# Nanobody variants against a polyketide cyclase / dehydrase and lipid transport protein

Target sequence: MKKISISFELPTVSMPHKIWPYFTDFSLRKLWETDLEEFTITGEMKSGVNGLFKLENMPAMKVVLSTVLINRELTERFDIPDIGALFFSHQIIEYSDNKYAIKAVIELEPTVELSNKVCYDFLKNISNDIIDKAFLLKELVEK

Starting nanobody binder, numbered sequentially like the target: QVQLQESGGGLVQAGGSLRLSCAASGNTLRTYFMGWYRQAPGKEREFVAAILWGGATLYADSVKGRFTISRDNAKNTVYLQMNSLKPEDTAVYYCASLNEGYWGQGTQVTVSS

Predicted structure:
């Protein structure tokens, strides 16, 4: 199955356990995802749980937390009817010597035939907002 | 709530052009993920084109280079410009929000040879 993605990393001195609540706790997440209006789940915080995600001036969207690895990865899947799935993955990367990074991965998994150029142009256009929010997150977790 | 109304369908000869419109009422479409889908008799509904975050567009390979999705925020309307039409493009075309919110009633496009 075809998957097209863009990713970036921001180095950080902050520890994974300090960063992780900013992915999963609404009040902390809203500090860096400032247009967030709702992020609720319908069960325990674990892989496969369903939820609702709403940004300002957008419809509420059903979300599946497709990967929940505590202090490592939160991946949010949004299904786009008859097109495929869009994944936003928030990751904490550990290098050697207690060096870390905040990594974002934006991935499209189409169920229809789409050229790589079309997919890539789409991912490029949505990455600007994600990059801006990642810089806010870095500032918050390094204070 | 968003209500969607398609228009612009009709009968056209192969090689011709049509522009479909999808007007919204009840809310602005500027930040919505919007798409066009079509369904020919005896076939499943299929994706045609979408306009998503920040104006990013996606096209099915069968229409790439011939169809263009766009929007006019002042008129709260999404368009599908269809050029170089083929008999295989004959279908009912639907405008929709991409999170299964609302669908229009559809507009018939018939391409004759």
């Amino acid at each position: 199955m075809k998957k097209i993605s863009i990713s970036f990393e921001l180095p950080t001195v902050s520890m994974p356990h300090k960063i992780w609540p900013y992915f999963t706790d609404f009040s902390l997440r809203k500090l860096w995802e400032t247009d967030l209006e709702e992020f609720t789940i319908t069960g325990e915080m674990k892989s496969g749980v369903n939820g609702l995600f709403k940004l300002e001036n957008m419809p509420a969207m059903k979300v599946v937390l497709s990967t929940v690895l505590i202090n490592r990865e939160l991946t949010e899947r949004f299904d786009i009817p008859d097109i495929g799935a869009l994944f936003f993955s928030h990751q904490i990367i550990e290098y050697s010597d207690n060096k870390y990074a905040i990594k974002a991965v934006i991935e499209l998994e189409p169920t229809v035939e789409l050229s790589n150029k079309v997919c890539y142009d789409f991912l490029k256009n949505i990455s600007n907002d994600i990059i801006d929010k990642a810089f806010l997150l870095k500032e918050l977790v390094e204070k | 709530q968003v209500q969607l109304q398609e228009s612009g369908g009709g009968l056209v000869q192969a090689g011709g052009s049509l522009r479909l419109s999808c007007a919204a009422s009840g809310n602005t479409l500027r930040t919505y993920f919007m798409g066009w889908y079509r369904q020919a008799p005896g076939k499943e509904r299929e994706f045609v084109a979408a306009i998503l975050w920040g104006g990013a567009t996606l096209y099915a390979d069968s229409v790439k280079g011939r169809f263009t999705i766009s929007r006019d925020n002042a008129k709260n309307t999404v368009y599908l410009q269809m050029n170089s039409l083929k008999p295989e493009d004959t279908a009912v075309y639907y405008c929709a929000s991409l999170n299964e919110g609302y669908w229009g009633q559809g507009t018939q496009v018939t391409v004759s040879s």

Every structure and every verdict on binding here comes from computation, not from experiment.

## The binder's CDR1 and CDR3 loops

Q: What happens when the binder takes Phe33 to Asn together with Asn99 to Ser?

A: The variant scores below the starting design, which remains the baseline. Phe33 lies against target Met58 and Asn99 grazes target Pro81, but the variant cannot be placed reliably, so neither edit can be singled out.

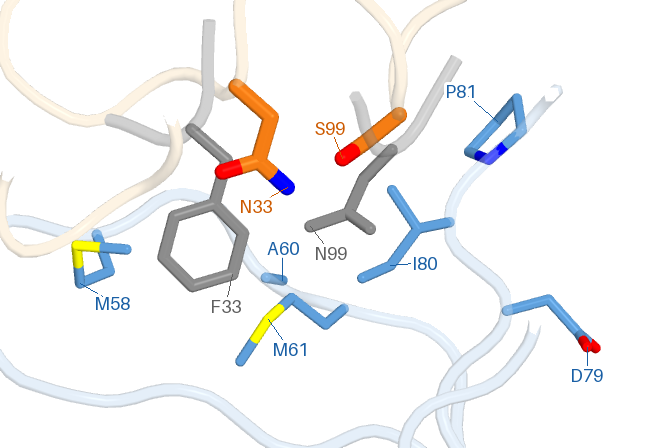
Phe33 to Asn and Asn99 to Ser near target Met58, Ile80 and Pro81, with old side chains gray, new ones orange and target residues blue. Each close-up shows one of several predicted models, with close polar atoms joined by dashes; the description keeps to bonds found in a majority of the models.

Q: How does Asn99 to Asp fare in CDR3?

A: Predicted affinity rises, and this becomes the baseline. Asp99 only brushes target Pro59, as Asn did Pro81. Elsewhere, binder Tyr32 gains packing against target Leu55 and Met58 and a hydrogen bond to Leu55's backbone, while binder Trp53 leaves target Leu86. The benefit may be indirect.

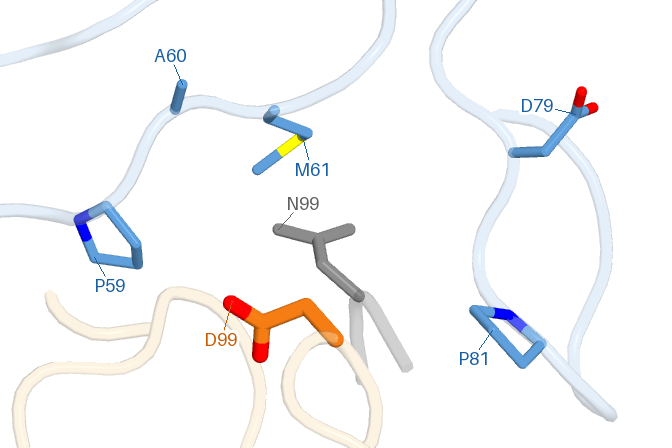
Asn99 to Asp near target Pro59, Met61 and Pro81.

Q: What does Arg30 to Val do in CDR1?

A: The calculation strongly disfavors it. Arg30 rests on target Asn57 and Met58, and with Val no dependable pose emerges. This baseline may rely on the long side chain's reach, and it keeps Arg.

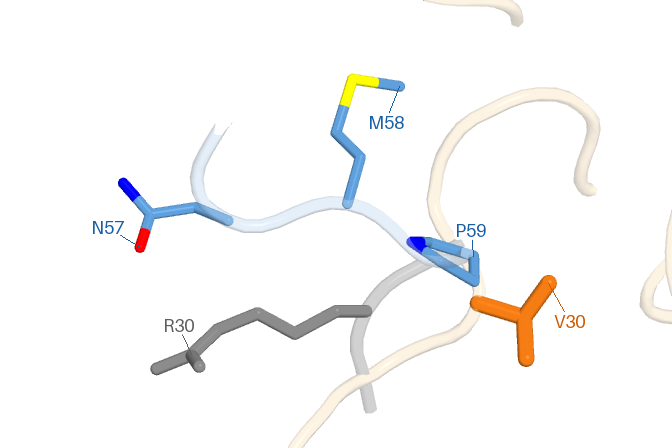
Arg30 to Val near target Asn57, Met58 and Pro59.

Q: What follows from pairing Tyr32 to Ala in CDR1 with Tyr59 to Phe in CDR2?

A: Predicted binding is reduced, so both are dropped. Tyr32 packs against target Leu55, Met58, Pro59 and Met61 and hydrogen-bonds to the Leu55 and Pro59 backbones; Ala retains only Met61. Binder position 59 skims target Leu114 and Val118 either way, and binder Leu98 loses target Ile83. The missing ring is a plausible cause, though the edits are not separated.

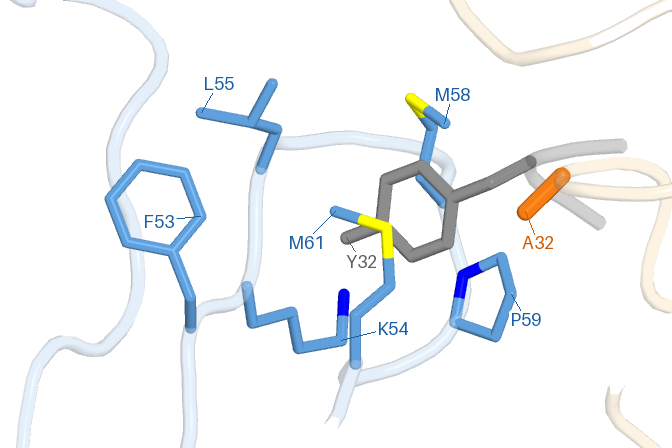
Tyr32 to Ala near target Leu55, Met58, Pro59 and Met61.

## Around the target's Ile80 and Leu86

Q: How does Phe33 to Asn do alongside Gly54 to Phe in CDR2?

A: Predicted affinity rises sharply, and both edits enter the baseline. Gly54 has no lasting contact, whereas Phe reaches target Leu86, Phe88 and Ile126. Position 33 touches target Ile80 before and after. Binder Leu52 gains target Ile80 and binder Trp53 gains target Met61 and Phe78, while binder Tyr32 gives up Leu55 and its backbone hydrogen bonds. Covering nonpolar surface with a ring probably helps, but the credit belongs to the pair.

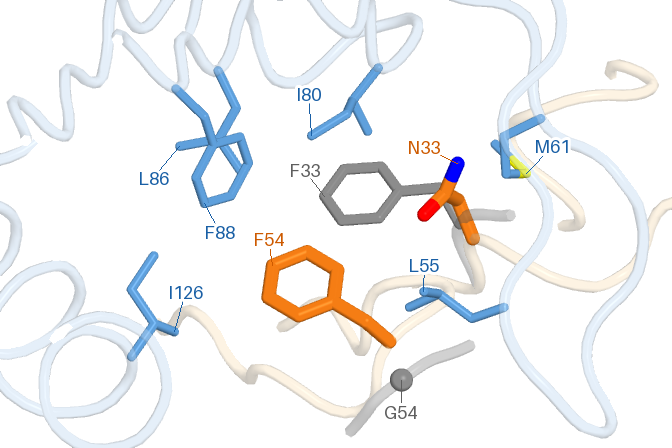
Gly54 to Phe and Phe33 to Asn near target Ile80, Leu86, Phe88 and Ile126, with the old binder laid onto the new pose.

Q: What is the effect of Leu98 to Arg in CDR3?

A: It scores far below the baseline, and Leu stays. Arg forms a salt bridge with target Asp82 and a hydrogen bond to the backbone of target Pro81, but abandons Leu's packing on target Ile83. Polar groups must shed water to pair up, so these bonds may not repay the lost hydrophobic contact.

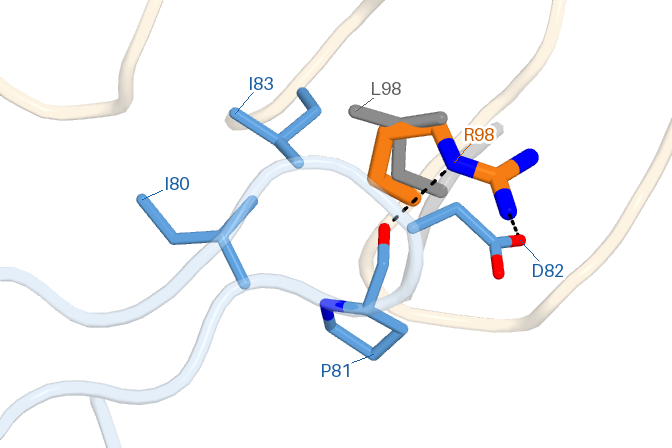
Leu98 to Arg near target Pro81, Asp82 and Ile83.

Q: And Leu52 to Ser, in CDR2?

A: The edit is computed to be highly unfavorable and is discarded. Leu52 spans target Ile80 and Phe122, while the Ser variant has no trustworthy pose. A small polar side chain presumably cannot link those oily surfaces.

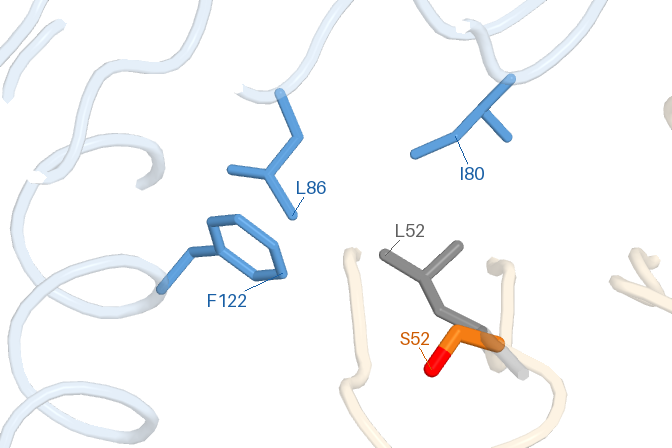
Leu52 to Ser near target Ile80, Leu86 and Phe122, with the variant laid onto the earlier design's pose.

Q: What comes of Asp99 to Val?

A: Predicted affinity falls steeply, so Asp remains. Both side chains merely graze target Met61 and Pro81. Binder Asn33 loses target Ile80 and binder Trp53 gains target Pro59, hinting at shifted loops, but the contacts do not explain so large a drop.

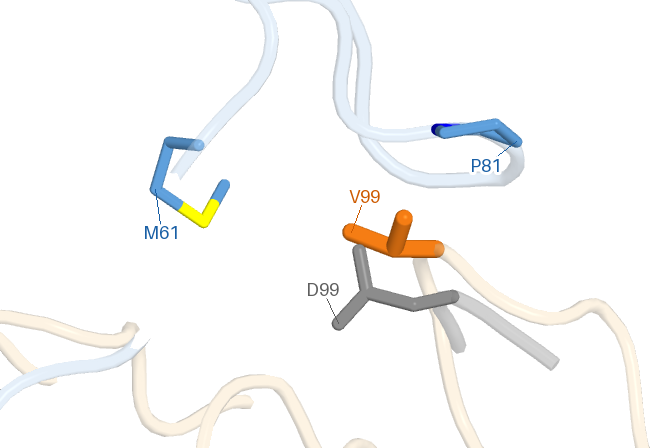
Asp99 to Val near target Met61 and Pro81.

Q: How is Asn33 to Ser received in CDR1?

A: It is heavily disfavored by the calculation, and the baseline holds. Asn33 meets target Ile80, but Ser makes no stable contact, and binder Leu98 also loses target Ile83. Ser may be too short to support this region.

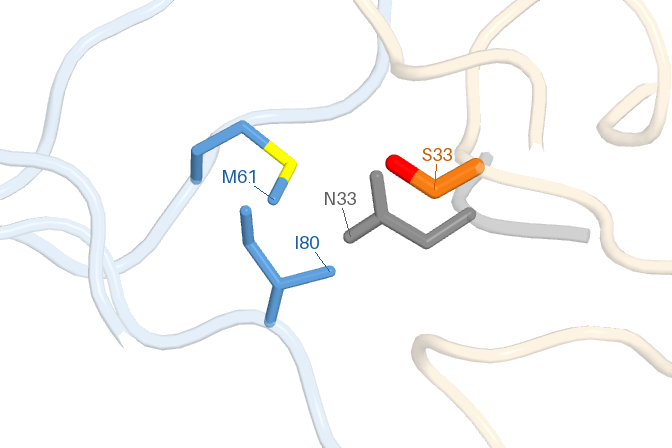
Asn33 to Ser near target Met61 and Ile80.

Q: What about Asn33 to Ile, combined with Thr57 to Ser in CDR2?

A: Predicted binding is greatly reduced, and neither edit is kept. Ile33 still contacts target Ile80, and position 57 stays at the fringe of target Phe122. Binder framework residue Phe47 loses target Val112. Ile's branched, nonpolar side chain may fit poorly, though this pair alone cannot establish that.

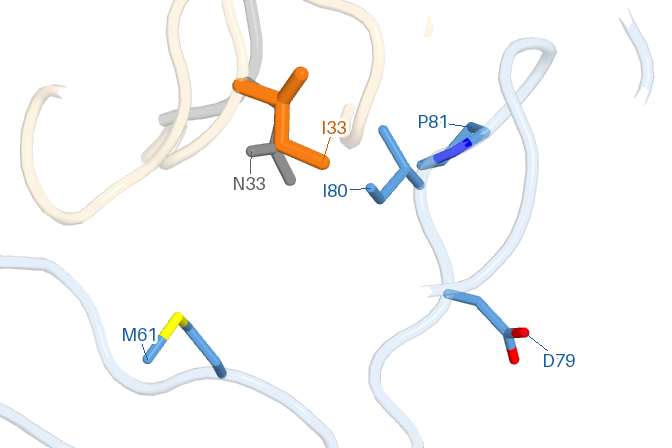
Asn33 to Ile near target Met61, Ile80 and Pro81.

## CDR2 and the rim of the interface

Q: Where does Trp53 to Val leave the design?

A: Far below the baseline in the calculation, so Trp stays. Trp53 covers target Met61 and Phe78, while Val reaches only Met61. Binder Phe54 shifts onto target Leu55, Met61 and Phe78 and loses Ile126, and binder Phe47 loses target Leu114. The neighboring ring seems to fill the vacancy at the expense of its own site.

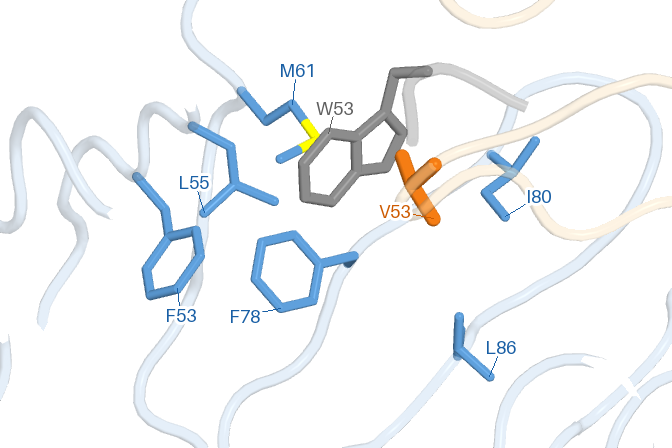
Trp53 to Val near target Met61, Phe78 and Ile80.

Q: What does Thr57 to Ser do by itself?

A: Predicted binding is essentially unchanged, and Thr is retained. Either residue has only glancing contact with target Phe122. This points to Ile33 as the likely liability in the earlier pair.

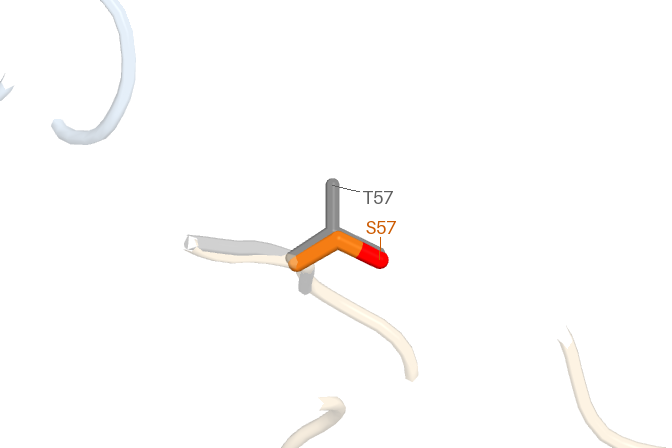
Thr57 to Ser, with no target residue close enough to be drawn.

Q: How does Arg30 to Val fare on the present baseline?

A: It is favored by the calculation and carried forward. Arg30 now only brushes target Lys62, and Val has no persistent contact. With Arg no longer resting on target Asn57 and Met58, replacing it may cost little and remove a positive charge near a lysine. The same edit can evidently have opposite effects in different backgrounds.

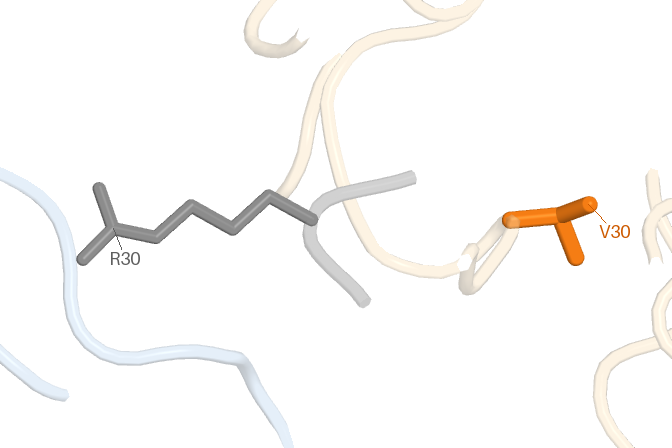
Arg30 to Val, with the old binder laid onto the new pose and no target residue close enough to be drawn.

Q: What results from Leu52 to Phe?

A: Predicted affinity falls, leaving Leu in place. Phe keeps target Ile80 and Phe122 and adds Ile83. Meanwhile binder Phe54 trades target Met58 for Phe88, and binder Ala56 gains target Ile126. The larger ring may nudge the loop out of its preferred fit despite the added contacts.

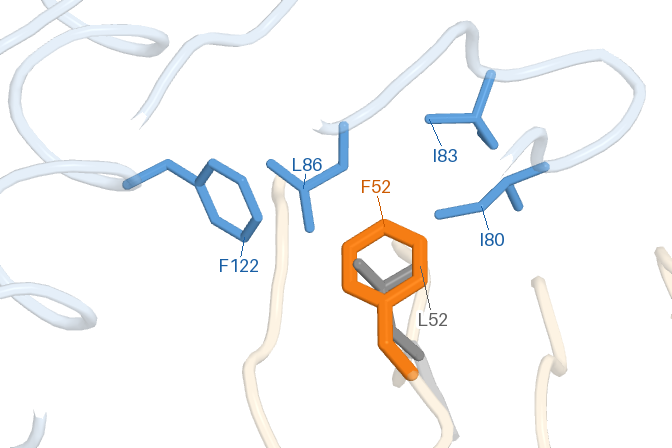
Leu52 to Phe near target Ile80, Ile83 and Phe122.

Q: What does the calculation make of Phe54 to Tyr?

A: It finds the edit very unfavorable, and the baseline stands. Phe54 sits against target Met58, Leu86 and Ile126. Tyr keeps Ile126, exchanges the others for Leu55 and Ile130, and hydrogen-bonds to target Asp129; binder Trp53 loses target Ile80. Satisfying the hydroxyl may pull the ring from its nonpolar seat.

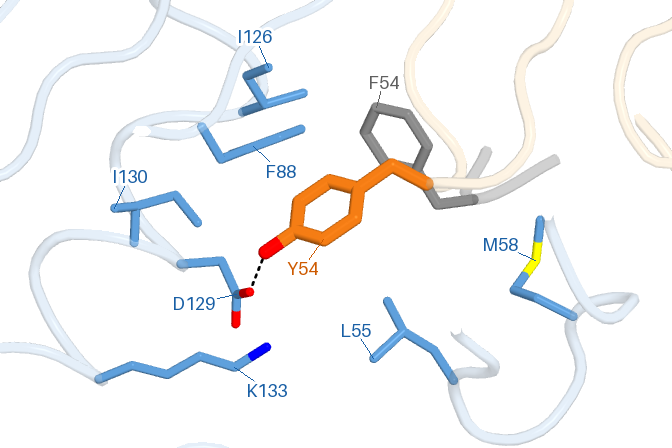
Phe54 to Tyr near target Leu55, Met58, Ile126, Asp129 and Ile130.

Q: And Phe54 to Leu?

A: This variant scores well below the baseline, a large loss, so Phe stays. Leu contacts target Phe88 and Ile126 but misses Met58 and Leu86. As with Tyr, binder Lys64 gains a salt bridge to target Asp121 without rescuing the outcome. The site appears to need Phe's size and shape as well as its hydrophobicity.

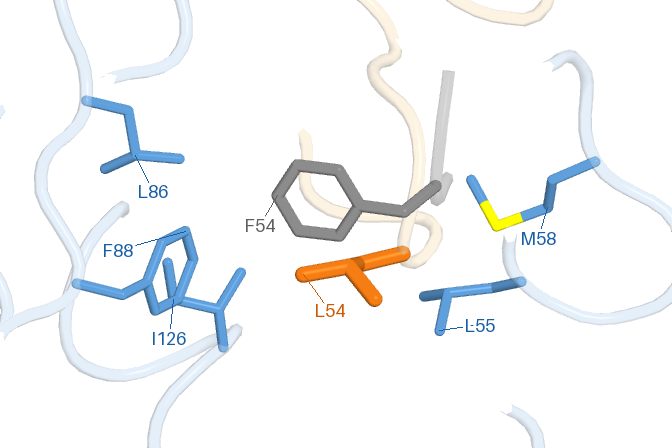
Phe54 to Leu near target Met58, Leu86, Phe88 and Ile126.

Q: What happens with Tyr59 to Val?

A: The variant scores about level with the baseline, which keeps Tyr. Both residues skim target Leu114 and Val118. Binder Tyr37 and Lys64 engage target Asp82 and Asp121 respectively, while binder Leu58 loses target Leu114. This tolerance suggests that Ala32 was the costly partner of Phe59 earlier.

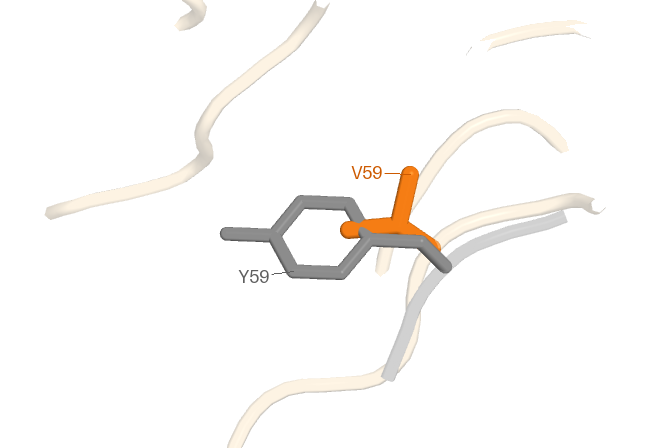
Tyr59 to Val, with no target residue close enough to be drawn.

Q: How does Trp53 to Asn turn out?

A: Predicted binding is reduced, and the edit is set aside. Trp53 here spreads over target Pro59, Met61, Phe78 and Ile80; Asn retains only Met61. Binder Phe54 gains that methionine as binder Tyr32 loses it. Like Val, Asn probably covers too little surface, although the contacts do not show why its penalty is milder.

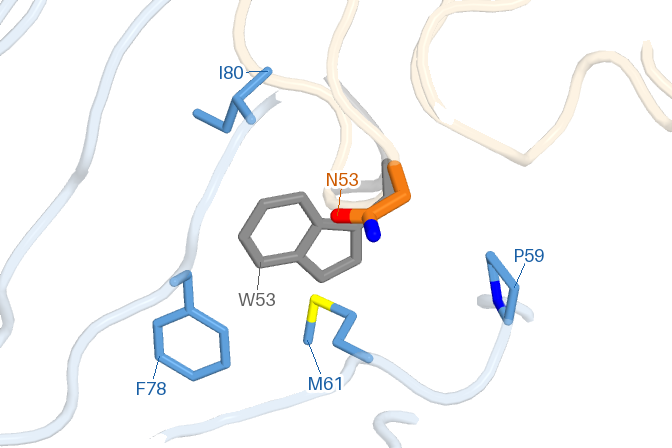
Trp53 to Asn near target Pro59, Met61, Phe78 and Ile80.

## The interface as a whole

The best design carries Arg30 to Val, Phe33 to Asn, Gly54 to Phe and Asn99 to Asp. It scores far above the start, with a confidently predicted interface.

Final sequence: QVQLQESGGGLVQAGGSLRLSCAASGNTLVTYNMGWYRQAPGKEREFVAAILWFGATLYADSVKGRFTISRDNAKNTVYLQMNSLKPEDTAVYYCASLDEGYWGQGTQVTVSS

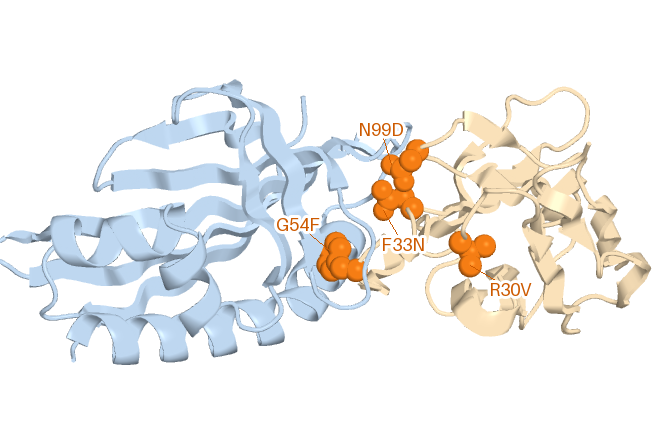
The whole final complex, with the target pale blue, the binder pale orange and side chains that differ from the start as orange spheres.

The predictions favor closely fitted hydrophobic packing, centered on the binder's CDR2. Position 52 suits Leu, between target Ile80 and Phe122. Position 53 wants the broad ring of Trp across target Pro59, Met61, Phe78 and Ile80. Position 54 prefers Phe, against target Met58, Leu86 and Ile126.

Around this core, the calculations support binder Tyr32 on target Pro59 and Met61, binder Asn33 beside target Ile80 when Phe54 is present, and binder Leu98 on target Ile83. Asp is preferred at binder position 99 despite little direct contact, and Val at 30 only once Arg has lost its packing role. Binder positions 57 and 59 tolerate the substitutions tested alone. Binder Phe47, Leu58 and Asp61 contact the target's Val112 to Phe122 stretch, but their preferences are untested.

The predictions argue against shrinking the core side chains, enlarging Leu52, or trading nonpolar packing for a hydrogen bond or salt bridge.